# Designing an antibody against a DUF3283 family protein

The target is a DUF3283 family protein from Aeromonas.

Target sequence: MSHNLALLPSAERQRIELIKQAHLLVWRRRRNEIGREVVVAAIDEVDEEHREWFRQQLNAIRGQA

Starting antibody Fv, numbered sequentially along each chain: VH: EVQLVESGGGLVQPGRSLRLSCTASGFTFEYARMDWVRQAPGKGLEWVAEIRNELEDYHTEYAESVKGRFTISRDDSKSIVYLQMNSLRTEDTALYYCTRVSFVLLLTRTLYYMSVWGKGTTVTVSS VL: DIQMTQSPSSVSASVGDRVTITCRASQSIGISLNWYQQKPGKAPKLLIYKVDSLRSGVPSRFSGSGSGTDFTLTISSLQPEDFASYFCQQRYTDVATFGGGTKVEME

This is the structural model for those sequences.
């Protein structure tokens, strides 16, 4: 059930996509391909209900390096 | 919440000038790209111009139909994007929308889309 | 500039119908294709970005597919609120281009 994106509630599908974006943001930041302003703009894109969670994911991924 | 409010539309004669403004709120305006899109009465959407942020050197792009006549600009301290329209023609008659450009990252490039639209401001060019 | 040819220009349909709208690019645009919906008297709004990614709040009856030059928007079971105009847009190049639009109207 939870492994098929088409069957997940909309909020869970959004969070799966946001995790992919968070990894790409951190990866490109580490490669010096984007500045911090791109990360700020990406956070602004996130629906309010997921925004703080998204910041937490970004920070967690940065800490894994 | 994100809001875009256009103003400055009106009735003008061909050959005259008009400046549109779009006041933005609810996001970090200075990091966003901003576009203008127009829609002639009963017609489809036509992209007009884009201005990028300061770190992108305020790079601009224009549709061929307006190049040399229209100038997009921005004032980041006021969160306003402008469209200066010179040498107006009857075919410039349209509802002009301001849009915030958003993105998603792909592995090798960035994909852009217009995530928020204003209500538009009407420009009528008629003798 | 990349030309975006959208078809049909209009379609008459009933609630419950499956509606398919196509968009063709004059050259490959990869997956840099977005769809917008515009209801009468309203500003356009983003429906789908990146071919098949639904904007938050967009019902799952909407779906997108395609890559390269040929793209499709599908409404699996038309609802009363879906009568609107639909526009594809390429953003592969720095010069954005919209398709001519498809008006979905009540039969």
């Amino acid at each position: 059930m939870s492994h098929n994106l088409a069957l997940l509630p909309s909020a869970e599908r959004q969070r799966i996509e946001l995790i992919k974006q968070a990894h790409l943001l951190v990866w490109r930041r580490r490669r010096n391909e984007i500045g911090r302003e791109v990360v700020v703009a990406a956070i602004d894109e996130v629906d309010e209900e997921h925004r703080e969670w998204f910041r937490q994911q970004l920070n967690a991924i940065r800490g894994q390096a | 919440e994100v809001q875009l409010v256009e103003s400055g539309g009106g009735l003008v004669q061909p050959g005259r000038s008009l400046r549109l403004s779009c006041t933005a709120s609810g996001f970090t305006f200075e990091y966003a790209r901003m576009d203008w899109v127009r829609q002639a009465p009963g017609k489809g959407l036509e992209w007009v111009a884009e201005i990028r942020n300061e770190l992108e050197d305020y790079h601009t792009e224009y549709a061929e139909s307006v190049k040399g006549r229209f100038t997009i600009s921005r004032d980041d301290s006021k969160s306003i994007v402008y469209l200066q329209m010179n040498s107006l023609r009857t075919e410039d008659t349209a509802l002009y929308y301001c849009t915030r450009v958003s993105f998603v990252l792909l592995l090798t490039r960035t994909l852009y889309y217009m995530s928020v639209w204003g209500k538009g401001t009407t420009v009528t060019v008629s003798s | 500039d990349i030309q975006m040819t959208q078809s049909p220009s209009s379609v008459s349909a009933s609630v419950g119908d499956r509606v398919t709208i196509t968009c063709r690019a004059s050259q490959s645009i990869g997956i840099s294709l977005n769809w917008y919906q515009q209801k009468p008297g309203k500003a356009p709004k983003l429906l789908i970005y990146k071919v098949d990614s639904l904007r938050s709040g967009v019902p799952s009856r909407f779906s997108g597919s395609g890559s390269g030059t040929d793209f499709t928007l599908t409404i699996s079971s038309l609802q009363p609120e879906d009568f609107a105009s639909y526009f594809c847009q390429q953003r592969y190049t720095d010069v954005a281009t919209f398709g001519g639009g498809t008006k979905v109207e009540m039969e």

Every structure and binding outcome here is computed rather than measured.

## CDR-H3 and the target's helices

Problem: Does heavy-chain S102→K/L105→T undermine what the starting design does well?

Solution: Yes, predicted binding falls sharply, so the start remains the incumbent, the best design so far. Heavy-chain S102 hydrogen-bonds to target E45 and rests against it. Heavy-chain L105 nestles among target L24, L25 and R28, with a backbone hydrogen bond to target Q21. The variant has no reliable pose, and the two changes cannot be judged separately.

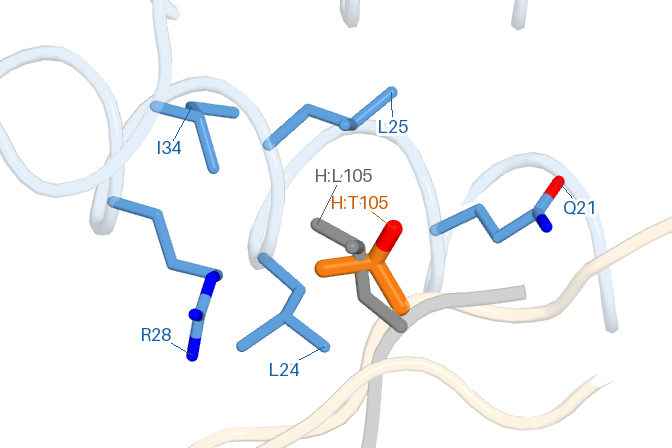
Heavy-chain L105→T near target Q21, L24, L25, R28 and I34, with the old side chain gray, the new one orange and target residues blue. The close-ups each come from a single predicted structure, whose polar contacts are dashed; the discussion ignores those that don't recur across predictions.

Problem: Is heavy-chain V104→Q likely to hurt the interaction?

Solution: No, predicted binding stays about the same, and the incumbent stands. Both side chains lie against target Q21. Light-chain K50 gains a salt bridge to target E17 while heavy-chain S102 loses its packing against target E45, with no clear net benefit.

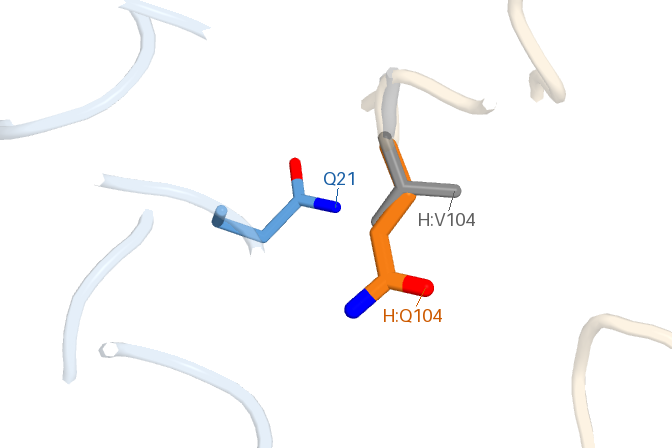
Heavy-chain V104→Q beside target Q21.

Problem: What's the likely effect of heavy-chain R109→Y?

Solution: Little difference in predicted binding, so arginine stays. Both residues make a backbone hydrogen bond to target R28, which may explain why such different side chains serve equally well.

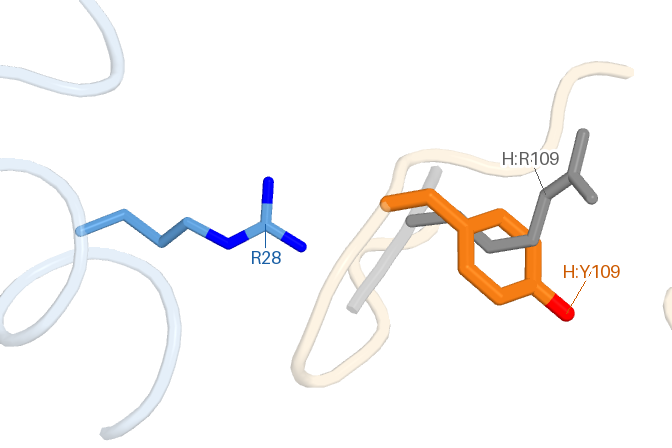
Heavy-chain R109→Y beside target R28.

Problem: Does heavy-chain R100→D undermine the incumbent?

Solution: Yes, the predicted loss is large, and the change is dropped. Arginine forms a salt bridge with target E45, whereas the variant cannot be placed with confidence. Aspartate is shorter and negatively charged, so it probably replaces attraction with repulsion.

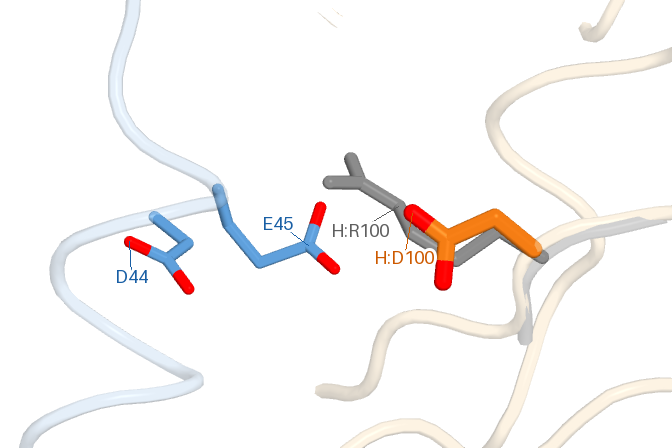
Heavy-chain R100→D laid onto the incumbent's pose, near target D44 and E45.

## CDR-H2 and target E37

Problem: Could you tell whether heavy-chain L55→P is likely to hurt?

Solution: It is predicted to help, and this design becomes the incumbent. Proline rests against target E37 as leucine does, while heavy-chain F27 loses contact with target D44. These contacts don't explain the gain, though proline's ring restricts the backbone and may steady the loop.

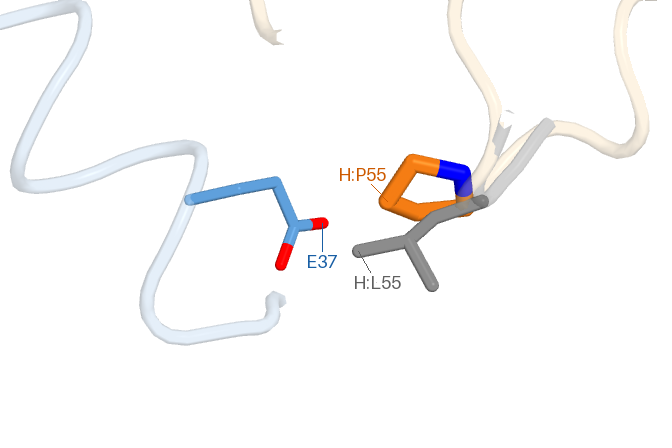
Heavy-chain L55→P beside target E37.

## Around target L24 and R28

Problem: What should we expect from heavy-chain L106→I/R109→G?

Solution: A gain in predicted binding, and both changes are carried forward. Each position keeps its backbone hydrogen bond to target R28, while heavy-chain L107 loses its own, along with its packing against target W27. The loop may settle more comfortably, but this design alone cannot assign the credit.

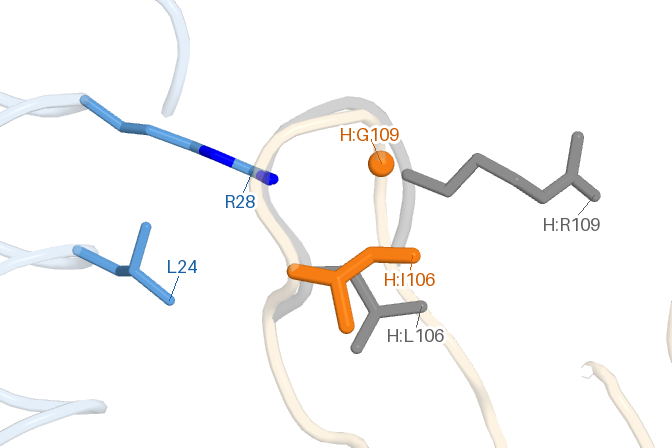
Heavy-chain L106→I/R109→G near target L24 and R28.

Problem: Does heavy-chain P55→K/L105→N undercut the incumbent's strengths?

Solution: Yes, modelled binding is far weaker, so neither change is kept. The proline that meets target E37 and the leucine that meets target L24, L25 and R28 are both gone, and no dependable pose emerges. Polar asparagine seems a poor partner for those target leucines, although the lysine may also contribute.

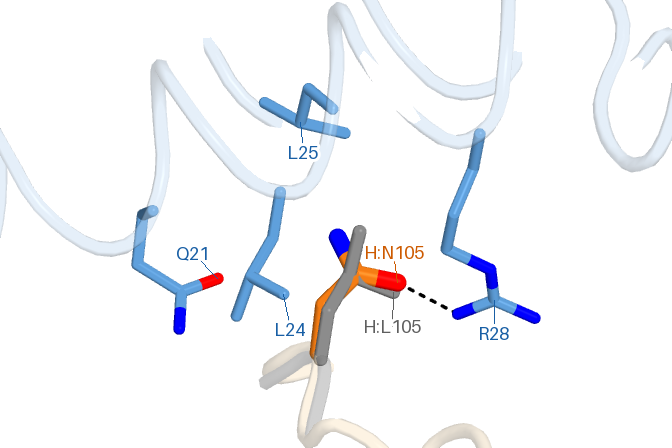
Heavy-chain L105→N near target Q21, L24, L25 and R28.

Problem: Would heavy-chain G109→Y hurt the interaction?

Solution: Yes, predicted binding weakens, and glycine stays. The backbone hydrogen bond to target R28 survives, and heavy-chain L107 even regains its contacts with target W27 and R28, so more contacts need not mean a better design. Since tyrosine earlier matches arginine here, glycine may permit a backbone shape that both larger residues resist.

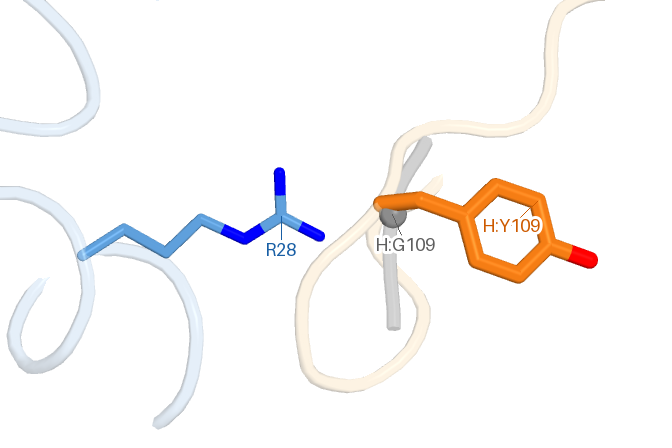
Heavy-chain G109→Y beside target R28.

Problem: What's the likely result of heavy-chain F103→R/L105→Y?

Solution: A large loss in predicted binding, leaving the incumbent in place. Heavy-chain F103 covers target V38, A41 and A42, a nonpolar patch that should suit charged arginine poorly. But tyrosine also replaces the leucine facing target L24 and L25, and the variant has no trustworthy pose, so the blame cannot be divided.

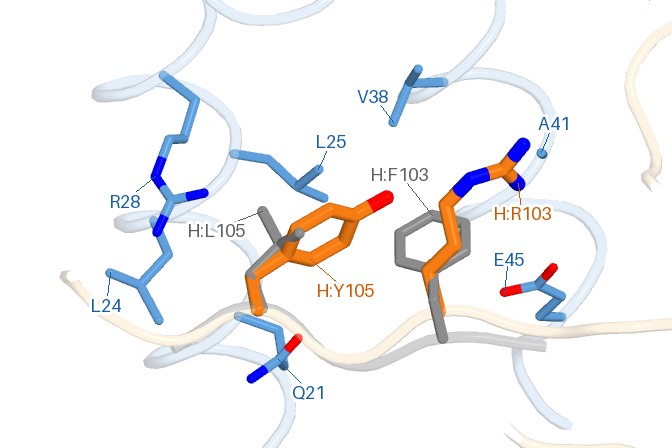
Heavy-chain F103→R/L105→Y near target L24, L25, R28, V38 and A41.

Problem: Does heavy-chain L105→V undermine what the incumbent does well?

Solution: Yes, predicted binding drops steeply, and leucine is retained. Valine keeps the contacts with target Q21, L25 and R28 but no longer reaches target L24. Heavy-chain T110 loses a hydrogen bond to target R28, although heavy-chain L107 regains packing against target W27. Being nonpolar is apparently not enough, and leucine's length and shape seem to matter.

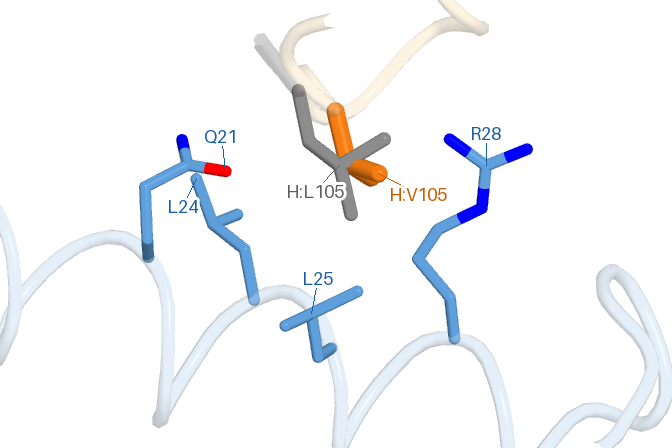
Heavy-chain L105→V near target Q21, L24, L25 and R28.

Problem: Is heavy-chain I106→Y likely to do harm?

Solution: No, the modelled interaction holds about level, and isoleucine stays. The backbone hydrogen bond to target R28 persists, suggesting that this contact depends little on the side chain.

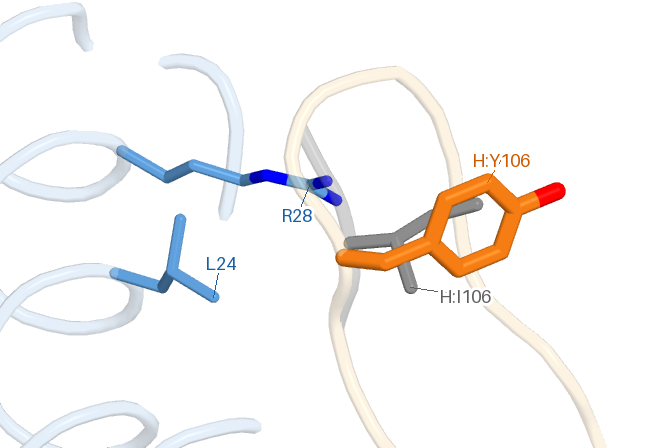
Heavy-chain I106→Y near target L24 and R28.

Problem: What effect is heavy-chain L107→E likely to have?

Solution: No real shift in predicted binding, so it is not adopted. In the incumbent, leucine only grazes target L24, W27 and R28, and glutamate merely brushes target L24 and R28. Such light contact probably explains why a charge is tolerated.

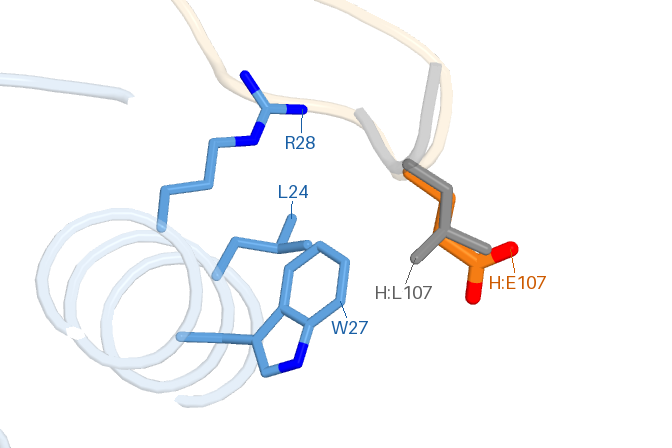
Heavy-chain L107→E near target L24, W27 and R28.

## CDR-L2 and the target's N-terminus

Problem: Does light-chain D52→Y set the incumbent back?

Solution: No, it is predicted to keep pace, and aspartate stays. Aspartate hardly reaches target M1, and tyrosine finds no lasting contact, so little appears to be at stake here.

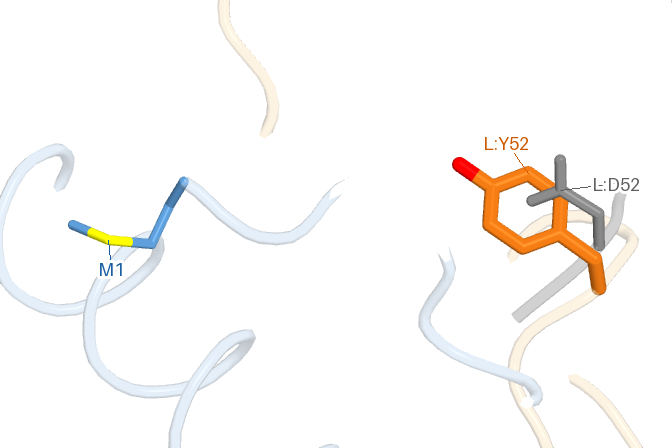
Light-chain D52→Y near target M1.

## CDR-H3 from target L24 to E45

Problem: Could heavy-chain L105→Y on its own hurt the interaction?

Solution: Yes, computed binding is far weaker, and the change is discarded. Leucine's fit among target L24, L25 and R28 gives way to an uncertain pose. Tyrosine's broad ring and hydroxyl may be hard to accommodate there.

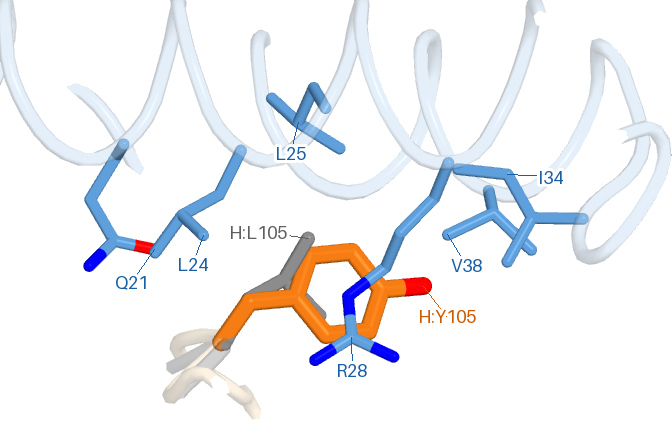
Heavy-chain L105→Y near target Q21, L24, L25, R28, I34 and V38.

Problem: What's the likely effect of heavy-chain S102→A?

Solution: A gain in predicted binding, making this design the incumbent. Alanine trades serine's hydrogen bond to target E45 for simple packing. That glutamate gains a hydrogen bond from heavy-chain S115 and a salt bridge with light-chain R55. Removing the hydroxyl may free it to engage these partners.

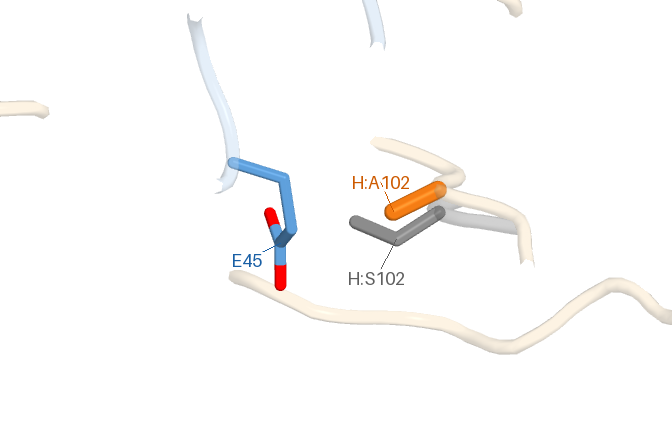
Heavy-chain S102→A beside target E45.

Problem: With heavy-chain A102 in place, does heavy-chain L105→Y undermine the incumbent?

Solution: Yes, the predicted loss is again large, and leucine stays. This time tyrosine keeps leucine's contacts, but heavy-chain F103 loses touch with target A41, and heavy-chain G109 and T110 lose their hydrogen bonds to target R28. The ring seems to fit only at its neighbors' expense.

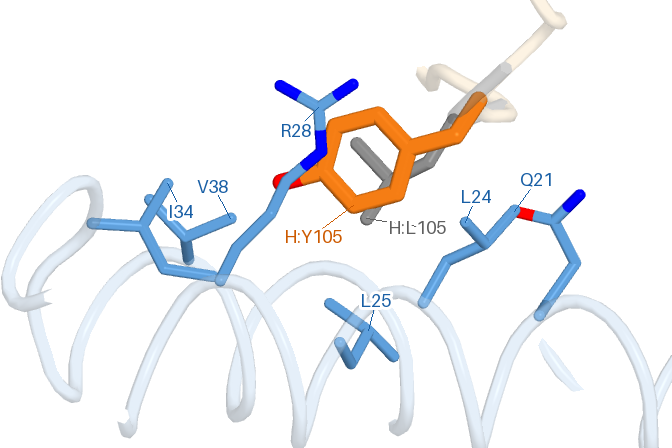
Heavy-chain L105→Y among target Q21, L24, L25, R28, I34 and V38.

Problem: Is heavy-chain A102→F/T108→D likely to hurt?

Solution: Yes, predicted binding declines, and the incumbent stands. Phenylalanine extends alanine's contact with target E45 to target A41 and A42, while aspartate, like threonine, only skims target R28. However, heavy-chain S115 loses its hydrogen bond to target E45, and heavy-chain F27 loses contact with target D44. Crowding by the ring is plausible, but neither change is tested alone.

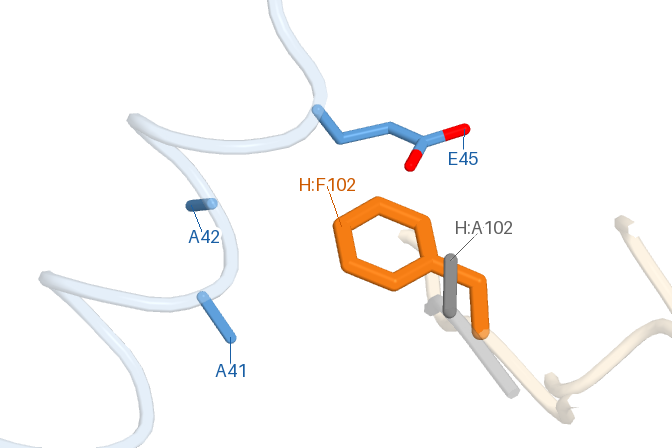
Heavy-chain A102→F near target A41, A42 and E45.

## The whole interface

The best design carries heavy-chain L55→P/S102→A/L106→I/R109→G. It is predicted to bind far better than the start, and its interface is modelled with confidence.

Final sequence: VH: EVQLVESGGGLVQPGRSLRLSCTASGFTFEYARMDWVRQAPGKGLEWVAEIRNEPEDYHTEYAESVKGRFTISRDDSKSIVYLQMNSLRTEDTALYYCTRVAFVLILTGTLYYMSVWGKGTTVTVSS VL: DIQMTQSPSSVSASVGDRVTITCRASQSIGISLNWYQQKPGKAPKLLIYKVDSLRSGVPSRFSGSGSGTDFTLTISSLQPEDFASYFCQQRYTDVATFGGGTKVEME

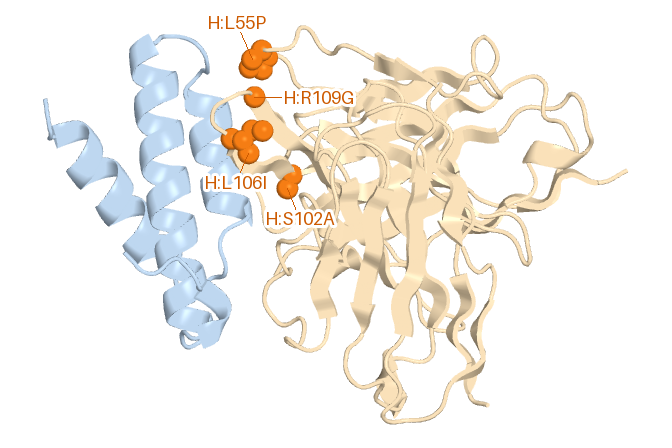
The final complex, with the target pale blue, the binder pale orange and side chains that differ from the start as orange spheres.

The predictions most clearly favor leucine at heavy-chain 105, against target L24, L25 and R28, and positively charged arginine at heavy-chain 100, paired with target E45. Heavy-chain F103 covers the nonpolar patch at target V38, A41 and A42, though it is never changed alone. Heavy-chain F27, T28 and Y31 add contacts along target E37, V40 and D44, and remain untested.

Around this core, the predictions favor a small nonpolar alanine at heavy-chain 102, proline at heavy-chain 55 and glycine at heavy-chain 109. Heavy-chain 104, 106 and 107 and light-chain 52 tolerate the single changes tried. The predictions argue against a shorter or aromatic residue at heavy-chain 105, a negative charge at heavy-chain 100, tyrosine in place of heavy-chain G109 and, less certainly, bulk at heavy-chain 102.